An antibody Fv against a LAMTOR5-like protein from Comatulida

The surface this antibody covers is a glutamine-bearing loop, the leucines beside it and one face of a neighbouring helix. It belongs to the ragulator complex protein LAMTOR5-like from Comatulida, of which the sequence here may be a single domain. All structures are computed, and every verdict on binding comes from a prediction about the interface, not from a measurement.

Target: MEGELDIQLDKTMNAPGVTGVICTDQQGLCLGVKGESLSQSAGLVTGLAQQAALLSSDGSKVPVVCLEYEKGNILIKSEKGVSMAVRKVKL

Starting Fv: VH: EVQLVQSGAEVKKPGESLKISCKGSGYTFTDSYIGWVRQMPGKGLEWMGVINVRYGVTRYSPSFQGQVTISADKSISTAYLQWSSLKASDTAMYYCAREPINYYPYNQYSGMDVWGKGTTVTVSS VL: QSVLTQPPSASGTPGQRVTISCSGSSSNIGLNGGYWYQQLPGTAPKLFIYRGNKRASGVPDRFSGSKSGTSASLAISGLRSEDEADYYCAARDIFSARDVFGTGTKVTVL

In silico complex, binder last:
């Protein structure tokens, strides 16, 4: 499990424009972080995912949260009790 | 039956180390958090911290950060609370409690639904 | 560590309704609702109410939870002598990933 998570974080970091990635659990604990520090944001990542899930009518799916900035974005995706936030820059 | 079995009462002197245990049974231990709660004699409940058993990741209350270590050995379904140097003010009842991880639907956390009976720790000179 | 505030005691006669308040914050009770634990004398706490208003398995329906803004409330209708215990609210701060307990309320049945 731990090794699989680390492999997934490395693959995500290799994608174009990705400058940082963090993975958190349902309590907001940081399970892993790579690249530009998002470690101070673990609780925020989980909190945003949890609040976004309240917009889902059936509660079974957590929407992908996209925070758009002039210079790039942060995407938060959740699955099976784990949330992953990916920071990307444009260009 | 889901149970948490805690280690027996401890009588210690200031400065000694201590590691108390909390063994889970009747469920998949790695699909849970184990929290630790202190109750000083005649006082209320204090949340000390938690471990995500699957990943071994911990979070502490600011009051207990650096004062104790929470750990787990998932091969024997056991969580631990550990002091490197006990103080008389550590005299208390210590509970472990389970929070199950619910993978579906998201945000279906049920609270600390199973508690151990507690471990009494007495620290006196 | 922040603390949820509860009255130190509450009392009633058998059959009465007793309510216990719990003051929290927008980031804990306001977002997640409160949790309630019963602690009978000499025993471990037991989860009674979670996520504001849901009863744990085996908890009588005369126990109910609610929230209003940043405060939670536990109500015991039809008070019985076996309800005499300490009651603790609790909350999870969604952003700090920490739990906190209330100061506790001793319920006495007169």
């Amino acid at each position: 499990m731990e090794g699989e998570l680390d492999i997934q974080l490395d693959k995500t970091m290799n994608a174009p424009g990705v400058t940082g990635v963090i993975c958190t659990d349902q309590q907001g604990l940081c399970l892993g972080v790579k690249g530009e520090s998002l470690s101070q944001s673990a609780g925020l990542v989980t909190g945003l995912a949890q609040q976004a899930a309240l917009l889902s009518s059936d509660g079974s799916k957590v929407p992908v949260v996209c925070l758009e900035y002039e210079k790039g974005n942060i995407l938060i995706k959740s699955e099976k009790g784990v949330s992953m936030a990916v920071r990307k820059v444009k260009l | 039956e889901v149970q948490l079995v805690q280690s027996g009462a401890e009588v210690k002197k200031p400065g000694e180390s201590l590691k108390i245990s909390c063994k889970g049974s009747g469920y998949t231990f790695t699909d849970s958090y184990i929290g630790w709660v202190r109750q000083m004699p005649g006082k209320g409940l204090e949340w000390m911290g938690v471990i995500n058993v699957r990943y071994g990741v911990t979070r502490y209350s600011p009051s207990f950060q650096g004062q104790v270590t929470i750990s787990a050995d998932k091969s024997i379904s056991t969580a631990y609370l550990q002091w490197s140097s006990l103080k008389a003010s550590d005299t208390a009842m210590y509970y472990c409690a389970r929070e199950p991880i619910n993978y579906y639907p998201y945000n279906q956390y049920s609270g600390m639904d199973v508690w151990g009976k507690g471990t009494t720790v007495t620290v006196s000179s | 560590q922040s603390v949820l505030t509860q009255p130190p005691s509450a009392s009633g006669t058998p059959g009465q309704r007793v309510t216990i308040s719990c003051s929290g914050s927008s980031s804990n009770i306001g977002l997640n609702g409160g949790y309630w634990y019963q602690q009978l004398p000499g025993t471990a706490p037991k989860l009674f109410i979670y996520r504001g208003n849901k009863r744990a398995s085996g908890v009588p329906d005369r126990f109910s939870g609610s929230k209003s803004g940043t405060s939670a409330s536990l109500a015991i209708s039809g008070l019985r002598s076996e309800d005499e215990a300490d009651y603790y609210c609790a909350a999870r701060d969604i952003f700090s990933a920490r739990d906190v307990f209330g100061t506790g309320t001793k319920v006495t049945v007169l």

Binder residues are marked HC (heavy chain) or LC (light chain) and numbered sequentially along each chain, not by an antibody scheme. Each mutant is compared with the parent, the best design up to that point.

HC Val50Gly with HC Asn52Ser renders the binder less potent in the prediction. In the parent's CDR-H2, Val50 grazes target Gln27 and Asn52 hydrogen-bonds to target Asp25. The mutant cannot be placed reliably. Serine may be too short to keep that bond, or glycine may slacken the region. Neither mutation is kept.

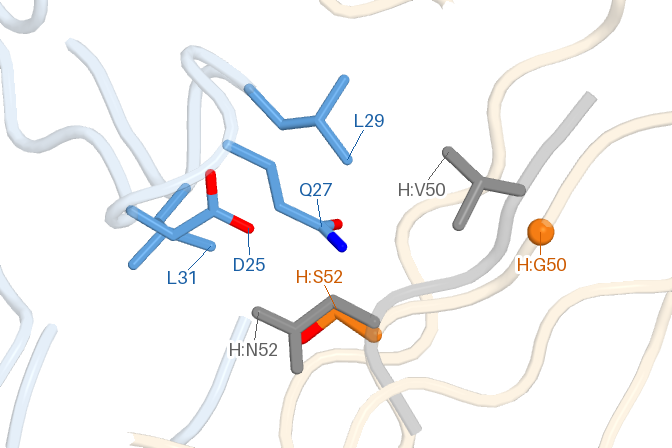
HC Asn52Ser and Val50Gly near target Asp25 and Gln27, with old side chains gray, new ones orange and target residues blue. Throughout, dashed lines are the polar contacts of just the one model drawn; only those that persist from model to model count as bonds in the text.

The binder is altered by HC Tyr33Glu, Tyr55Asp and Thr58Arg. Its predicted grip is greatly loosened, and its position becomes uncertain. Tyr33, in CDR-H1, hydrogen-bonds to target Asp25 and lies against it and Gln27. Tyr55, in CDR-H2, covers target Leu31, while Thr58 has no lasting contact. Carboxylates beside an aspartate and a leucine are plausible liabilities, though neither is tested alone. The parent stays.

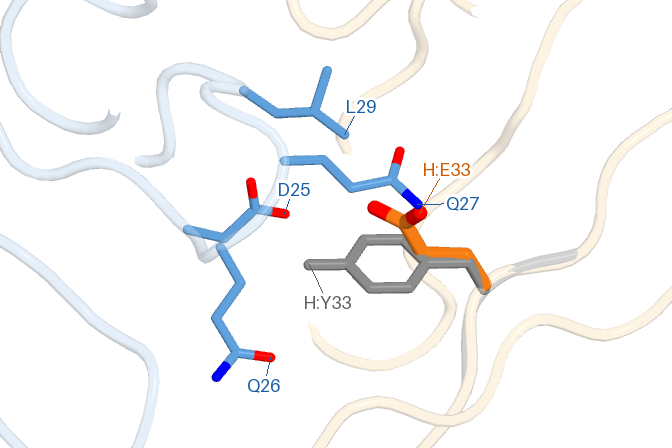
HC Tyr33Glu, overlaid on the parent's pose, with target Asp25 and Gln27.

The HC Tyr33Phe, Asn52Tyr, Thr58Gln mutant shows much weaker predicted binding. Both residues that hydrogen-bond to target Asp25 are replaced, and a bulky ring takes the place of a small amide. No dependable pose emerges to apportion the loss, and the mutant is dropped.

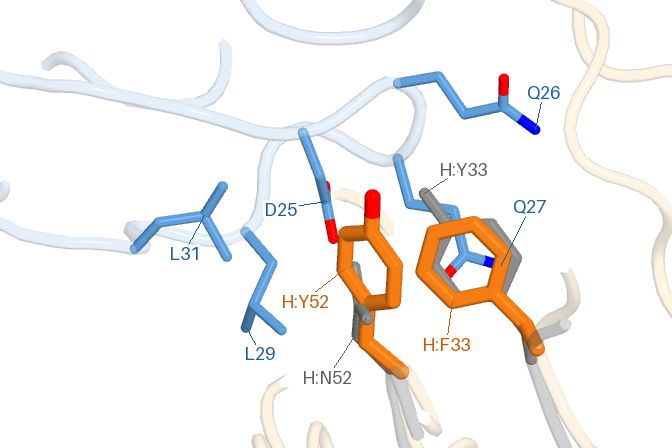
HC Tyr33Phe and Asn52Tyr beside target Asp25, Gln26 and Gln27.

HC Tyr33Phe alone leaves predicted potency about where it was. The bond to target Asp25 goes, but the ring still rests on Asp25 and Gln27 and now reaches Gln26. HC Glu99 and the HC Pro100 backbone gain hydrogen bonds to target Gln26, and HC Tyr55 meets target Leu5. The hydroxyl seems dispensable, so the previous loss probably involves Asn52Tyr or Thr58Gln. The parent keeps its tyrosine.

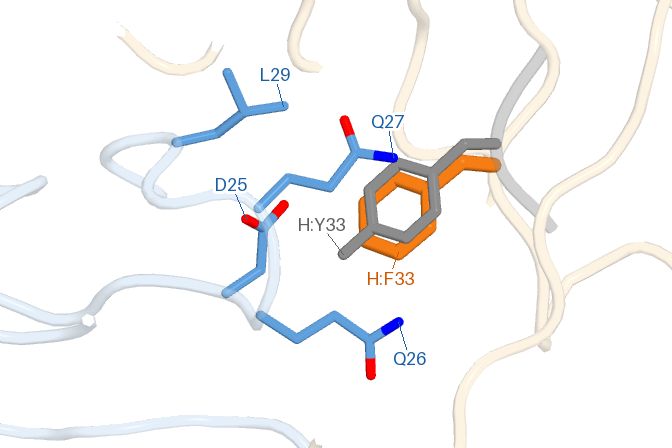
HC Tyr33Phe with target Asp25, Gln26, Gln27 and Leu29.

With HC Tyr55Val, the modelled grip slackens sharply. The tyrosine lies on target Leu31, and without it the binder finds no well-defined position. Valine is hydrophobic but short and branched, so the site probably needs the ring's reach and flat face. Tyr55 stays.

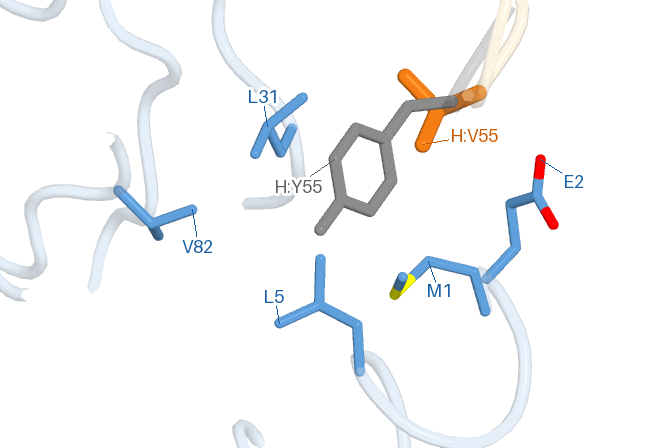
HC Tyr55Val with target Leu5, Leu31 and Val82.

The HC Gly56Ser mutant shows improved predicted binding. The glycine has no persistent contact, and the serine only brushes target Glu2, which hardly explains the gain. Serine may restrict the CDR-H2 backbone next to Tyr55. This mutant becomes the parent.

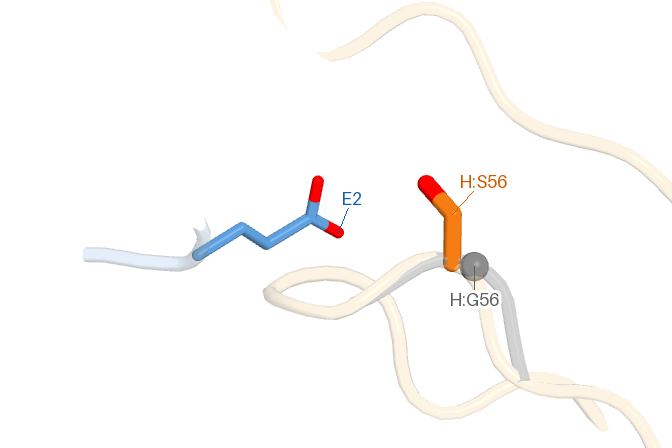
HC Gly56Ser near target Glu2.

HC Val50Ser, Tyr55Trp and Ile101His together render the binder far less potent in the model. In this parent, Tyr55 sits against target Leu31 and Val82, while Val50 and Ile101 only skim target Gln27 and Gln26, respectively. The mutant's pose is unresolved. Tryptophan may be too broad for the site, but the two polar substitutions could also be responsible. None is kept.

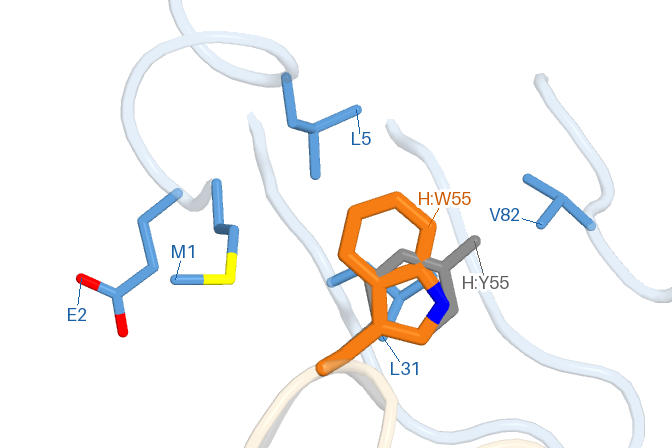
HC Tyr55Trp with target Leu5, Leu31 and Val82.

The binder is altered by HC Val50Ala and Pro105Ile. Its computed grip stays much as it was. Alanine gives up the faint contact with target Gln27, while isoleucine in CDR-H3 settles on target Gly59, which proline only grazes. HC Asn107 gains hydrogen bonds to target Gln26 and the Gln50 backbone. These additions bring no net benefit, and the parent stands.

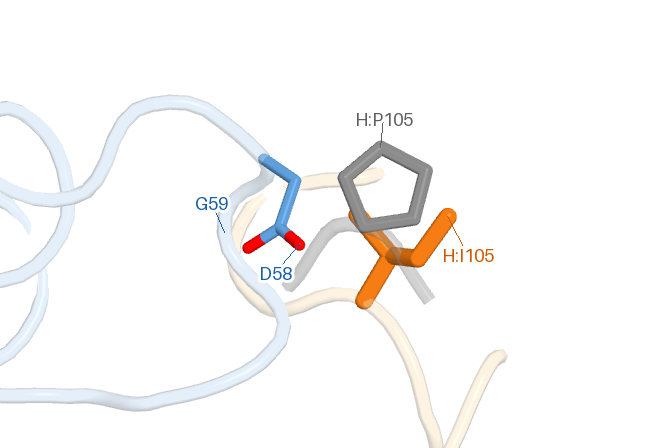
HC Pro105Ile beside target Asp58 and Gly59.

The HC Val50Leu mutant shows reduced predicted binding. Leucine trades a glancing contact with target Gln27 for one with Leu29, and HC Tyr103 gains contact with target Gly81. These shifts do not explain the loss; the longer side chain may crowd its neighbours within the antibody. Valine is retained.

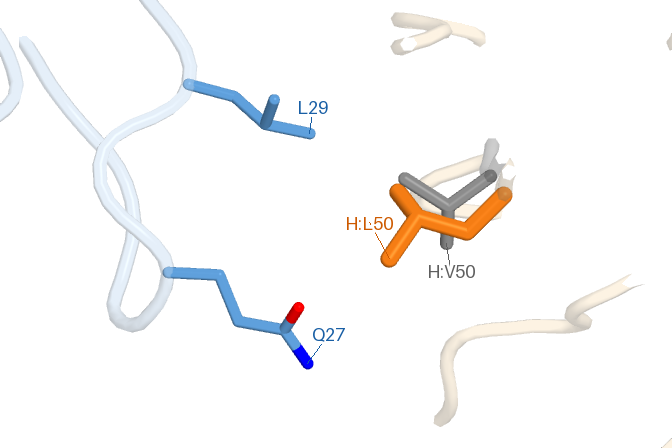
HC Val50Leu with target Gln27 and Leu29.

HC Tyr33Asn, HC Tyr109Lys and LC Ile94His make the binder much less potent by prediction. The parent's Tyr33 ring lies on the target's Asp25 loop, and Ile94, in CDR-L3, fits against target Gln27 and Thr46. Tyr109 has no stable contact here. The mutant cannot be positioned with confidence. Losing the ring or the aliphatic packing could account for that, and all three mutations are discarded.

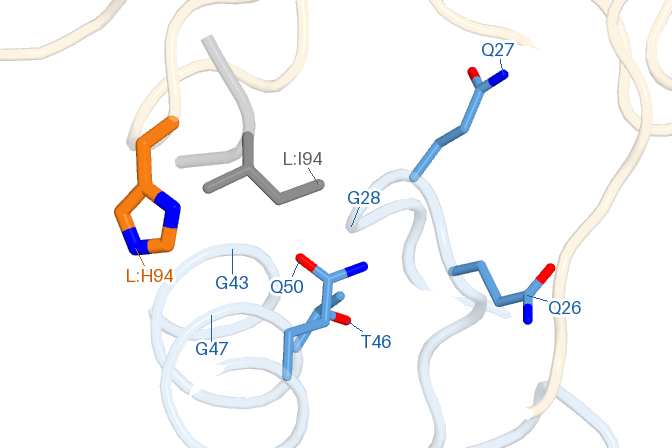
LC Ile94His, overlaid on the parent's pose, with target Gln27, Gly43 and Thr46.

LC Ile94Val on its own greatly loosens the predicted grip. It removes just one methylene from the side chain lying against target Gln27 and Thr46, yet the model no longer settles on a pose. In this parent, the fit between the target's loop and helix may depend on that reach. The mutation is not kept.

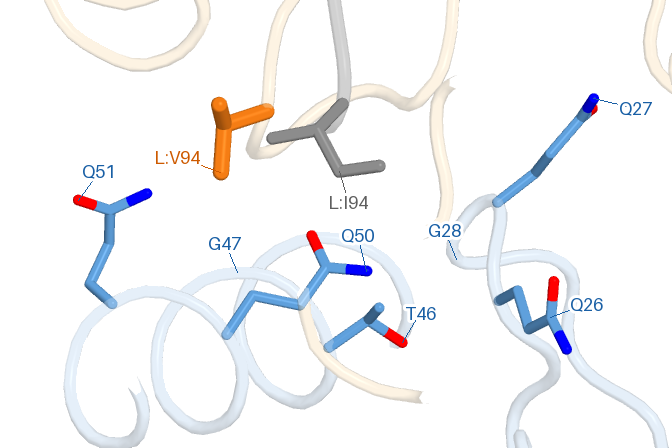
LC Ile94Val with target Gln27, Thr46 and Gly47.

The mutant carrying HC Arg54Trp, HC Val57Trp and LC Phe95Lys shows far poorer predicted binding. Arg54 only brushes target Met1 and Glu2, but Val57 nestles against target Leu29 and Leu31, and Phe95 covers Gly43 and Leu44 on the target's helix. With no trustworthy pose, excess bulk at the leucines and charge on the helix face are only suspects. The parent stays.

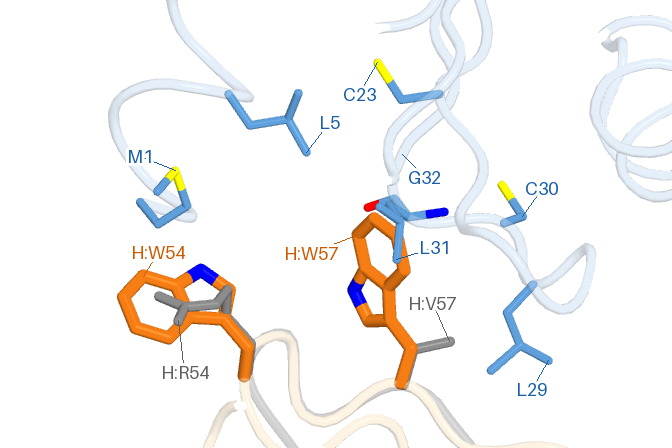
HC Val57Trp and Arg54Trp, overlaid on the parent's pose, with target Met1, Leu29 and Leu31.

HC Val53Leu with LC Arg92His renders the binder more potent in the prediction. Neither side chain at HC 53 holds a contact with the target. His92 keeps arginine's packing on target Gln27 and adds a hydrogen bond to its backbone. HC Tyr33 and the HC Pro100 backbone also engage target Gln26, and HC Tyr55 reaches target Leu5. The compact imidazole plausibly suits this loop, but an indirect contribution from leucine cannot be excluded. Both pass into the new parent.

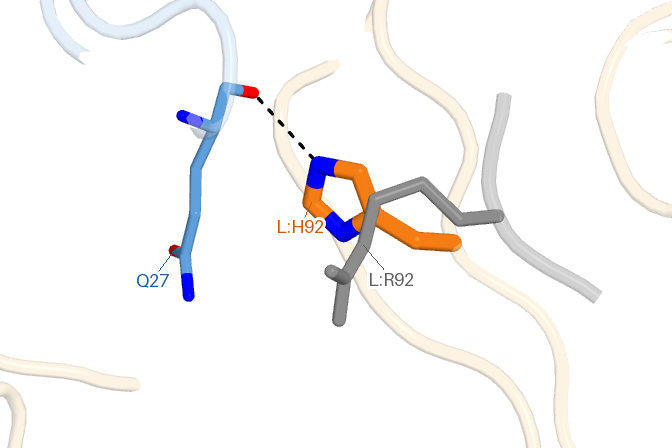
LC Arg92His beside target Gln27.

The binder is altered by HC Asn102Ser, HC Tyr103Phe and LC Ile94Val. Its predicted grip is tightened. Ser102 preserves the backbone hydrogen bond to target Gln26. Phe103 only skims target Lys80 and Gly81, where tyrosine lay against Lys80, and HC Tyr104 leaves target Ser60. Val94 keeps target Thr46 but loses Gln27 and Gly28. These thinner contacts do not explain the gain. Valine's earlier cost evidently depends on context, perhaps because LC His92 now secures target Gln27. All three are carried forward.

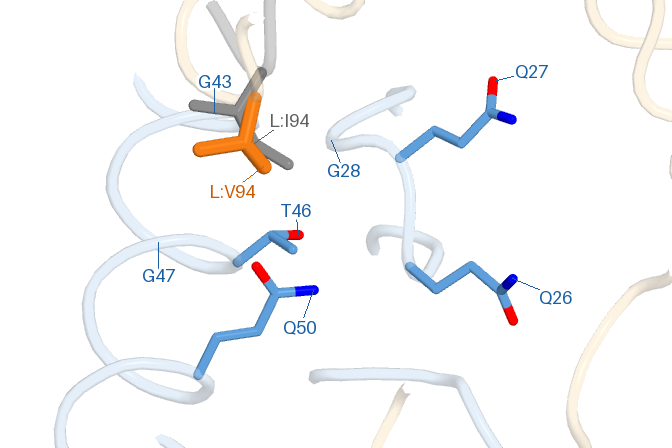
LC Ile94Val with target Gln27, Gly28 and Thr46.

The HC Tyr106Trp, LC Val94Ala mutant shows reduced predicted binding. The parent's Tyr106 rests on target Gly59, whereas tryptophan spreads over target Ala49, Gln50, Ala53, Val62, Ser78, Gly81 and Ser83. Alanine loses target Thr46 and just grazes Gln27 and Gly43. The lost helix contact may outweigh the wider footprint, or tryptophan may itself fit awkwardly. The parent is retained.

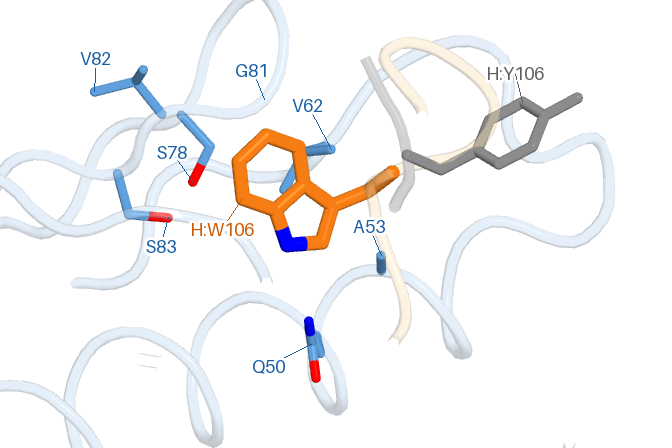
HC Tyr106Trp with target Gln50, Ala53, Val62 and Ser83.

The best design carries HC Val53Leu, Gly56Ser, Asn102Ser and Tyr103Phe with LC Arg92His and Ile94Val. It is predicted to bind far better than the starting Fv, with a confidently modelled interface.

Final Fv: VH: EVQLVQSGAEVKKPGESLKISCKGSGYTFTDSYIGWVRQMPGKGLEWMGVINLRYSVTRYSPSFQGQVTISADKSISTAYLQWSSLKASDTAMYYCAREPISFYPYNQYSGMDVWGKGTTVTVSS VL: QSVLTQPPSASGTPGQRVTISCSGSSSNIGLNGGYWYQQLPGTAPKLFIYRGNKRASGVPDRFSGSKSGTSASLAISGLRSEDEADYYCAAHDVFSARDVFGTGTKVTVL

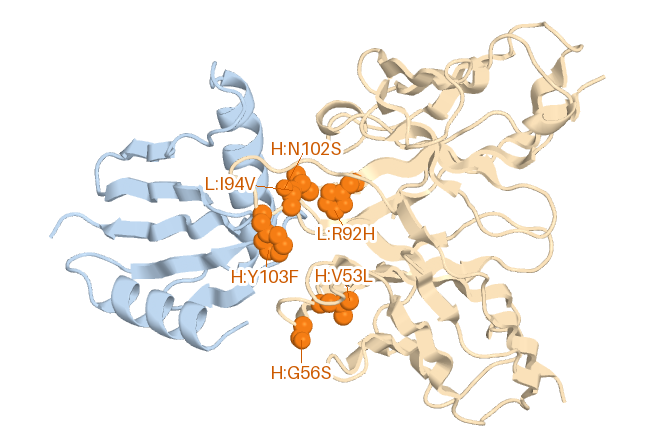
The final complex, target pale blue and binder pale orange, with side chains that differ from the start as orange spheres.

The predictions favor a binder that surrounds the target's Asp25–Gln27 loop with rings and hydrogen-bonding groups. HC 33 suits an aromatic ring, its hydroxyl optional, and HC Asn52 pairs with target Asp25. HC Glu99 and LC His92 bond to target Gln27, and the HC 102 backbone to Gln26. In the final model, HC Tyr109 also bonds to target Gln50 and the Gln26 backbone.

On either side, the favored contacts are largely nonpolar: HC Tyr55 on target Leu5 and Leu31, HC Val57 on Leu29 and Leu31, and LC Phe95 on Gly43 and Leu44. Against target Thr46, LC 94 suits a branched aliphatic side chain whose best size depends on the rest of the binder. Serine is preferred to glycine at HC 56. The predictions argue against valine at HC 55, leucine at HC 50 and, less certainly, charge or extra bulk on the nonpolar patches. A broader footprint alone does not ensure better predicted binding.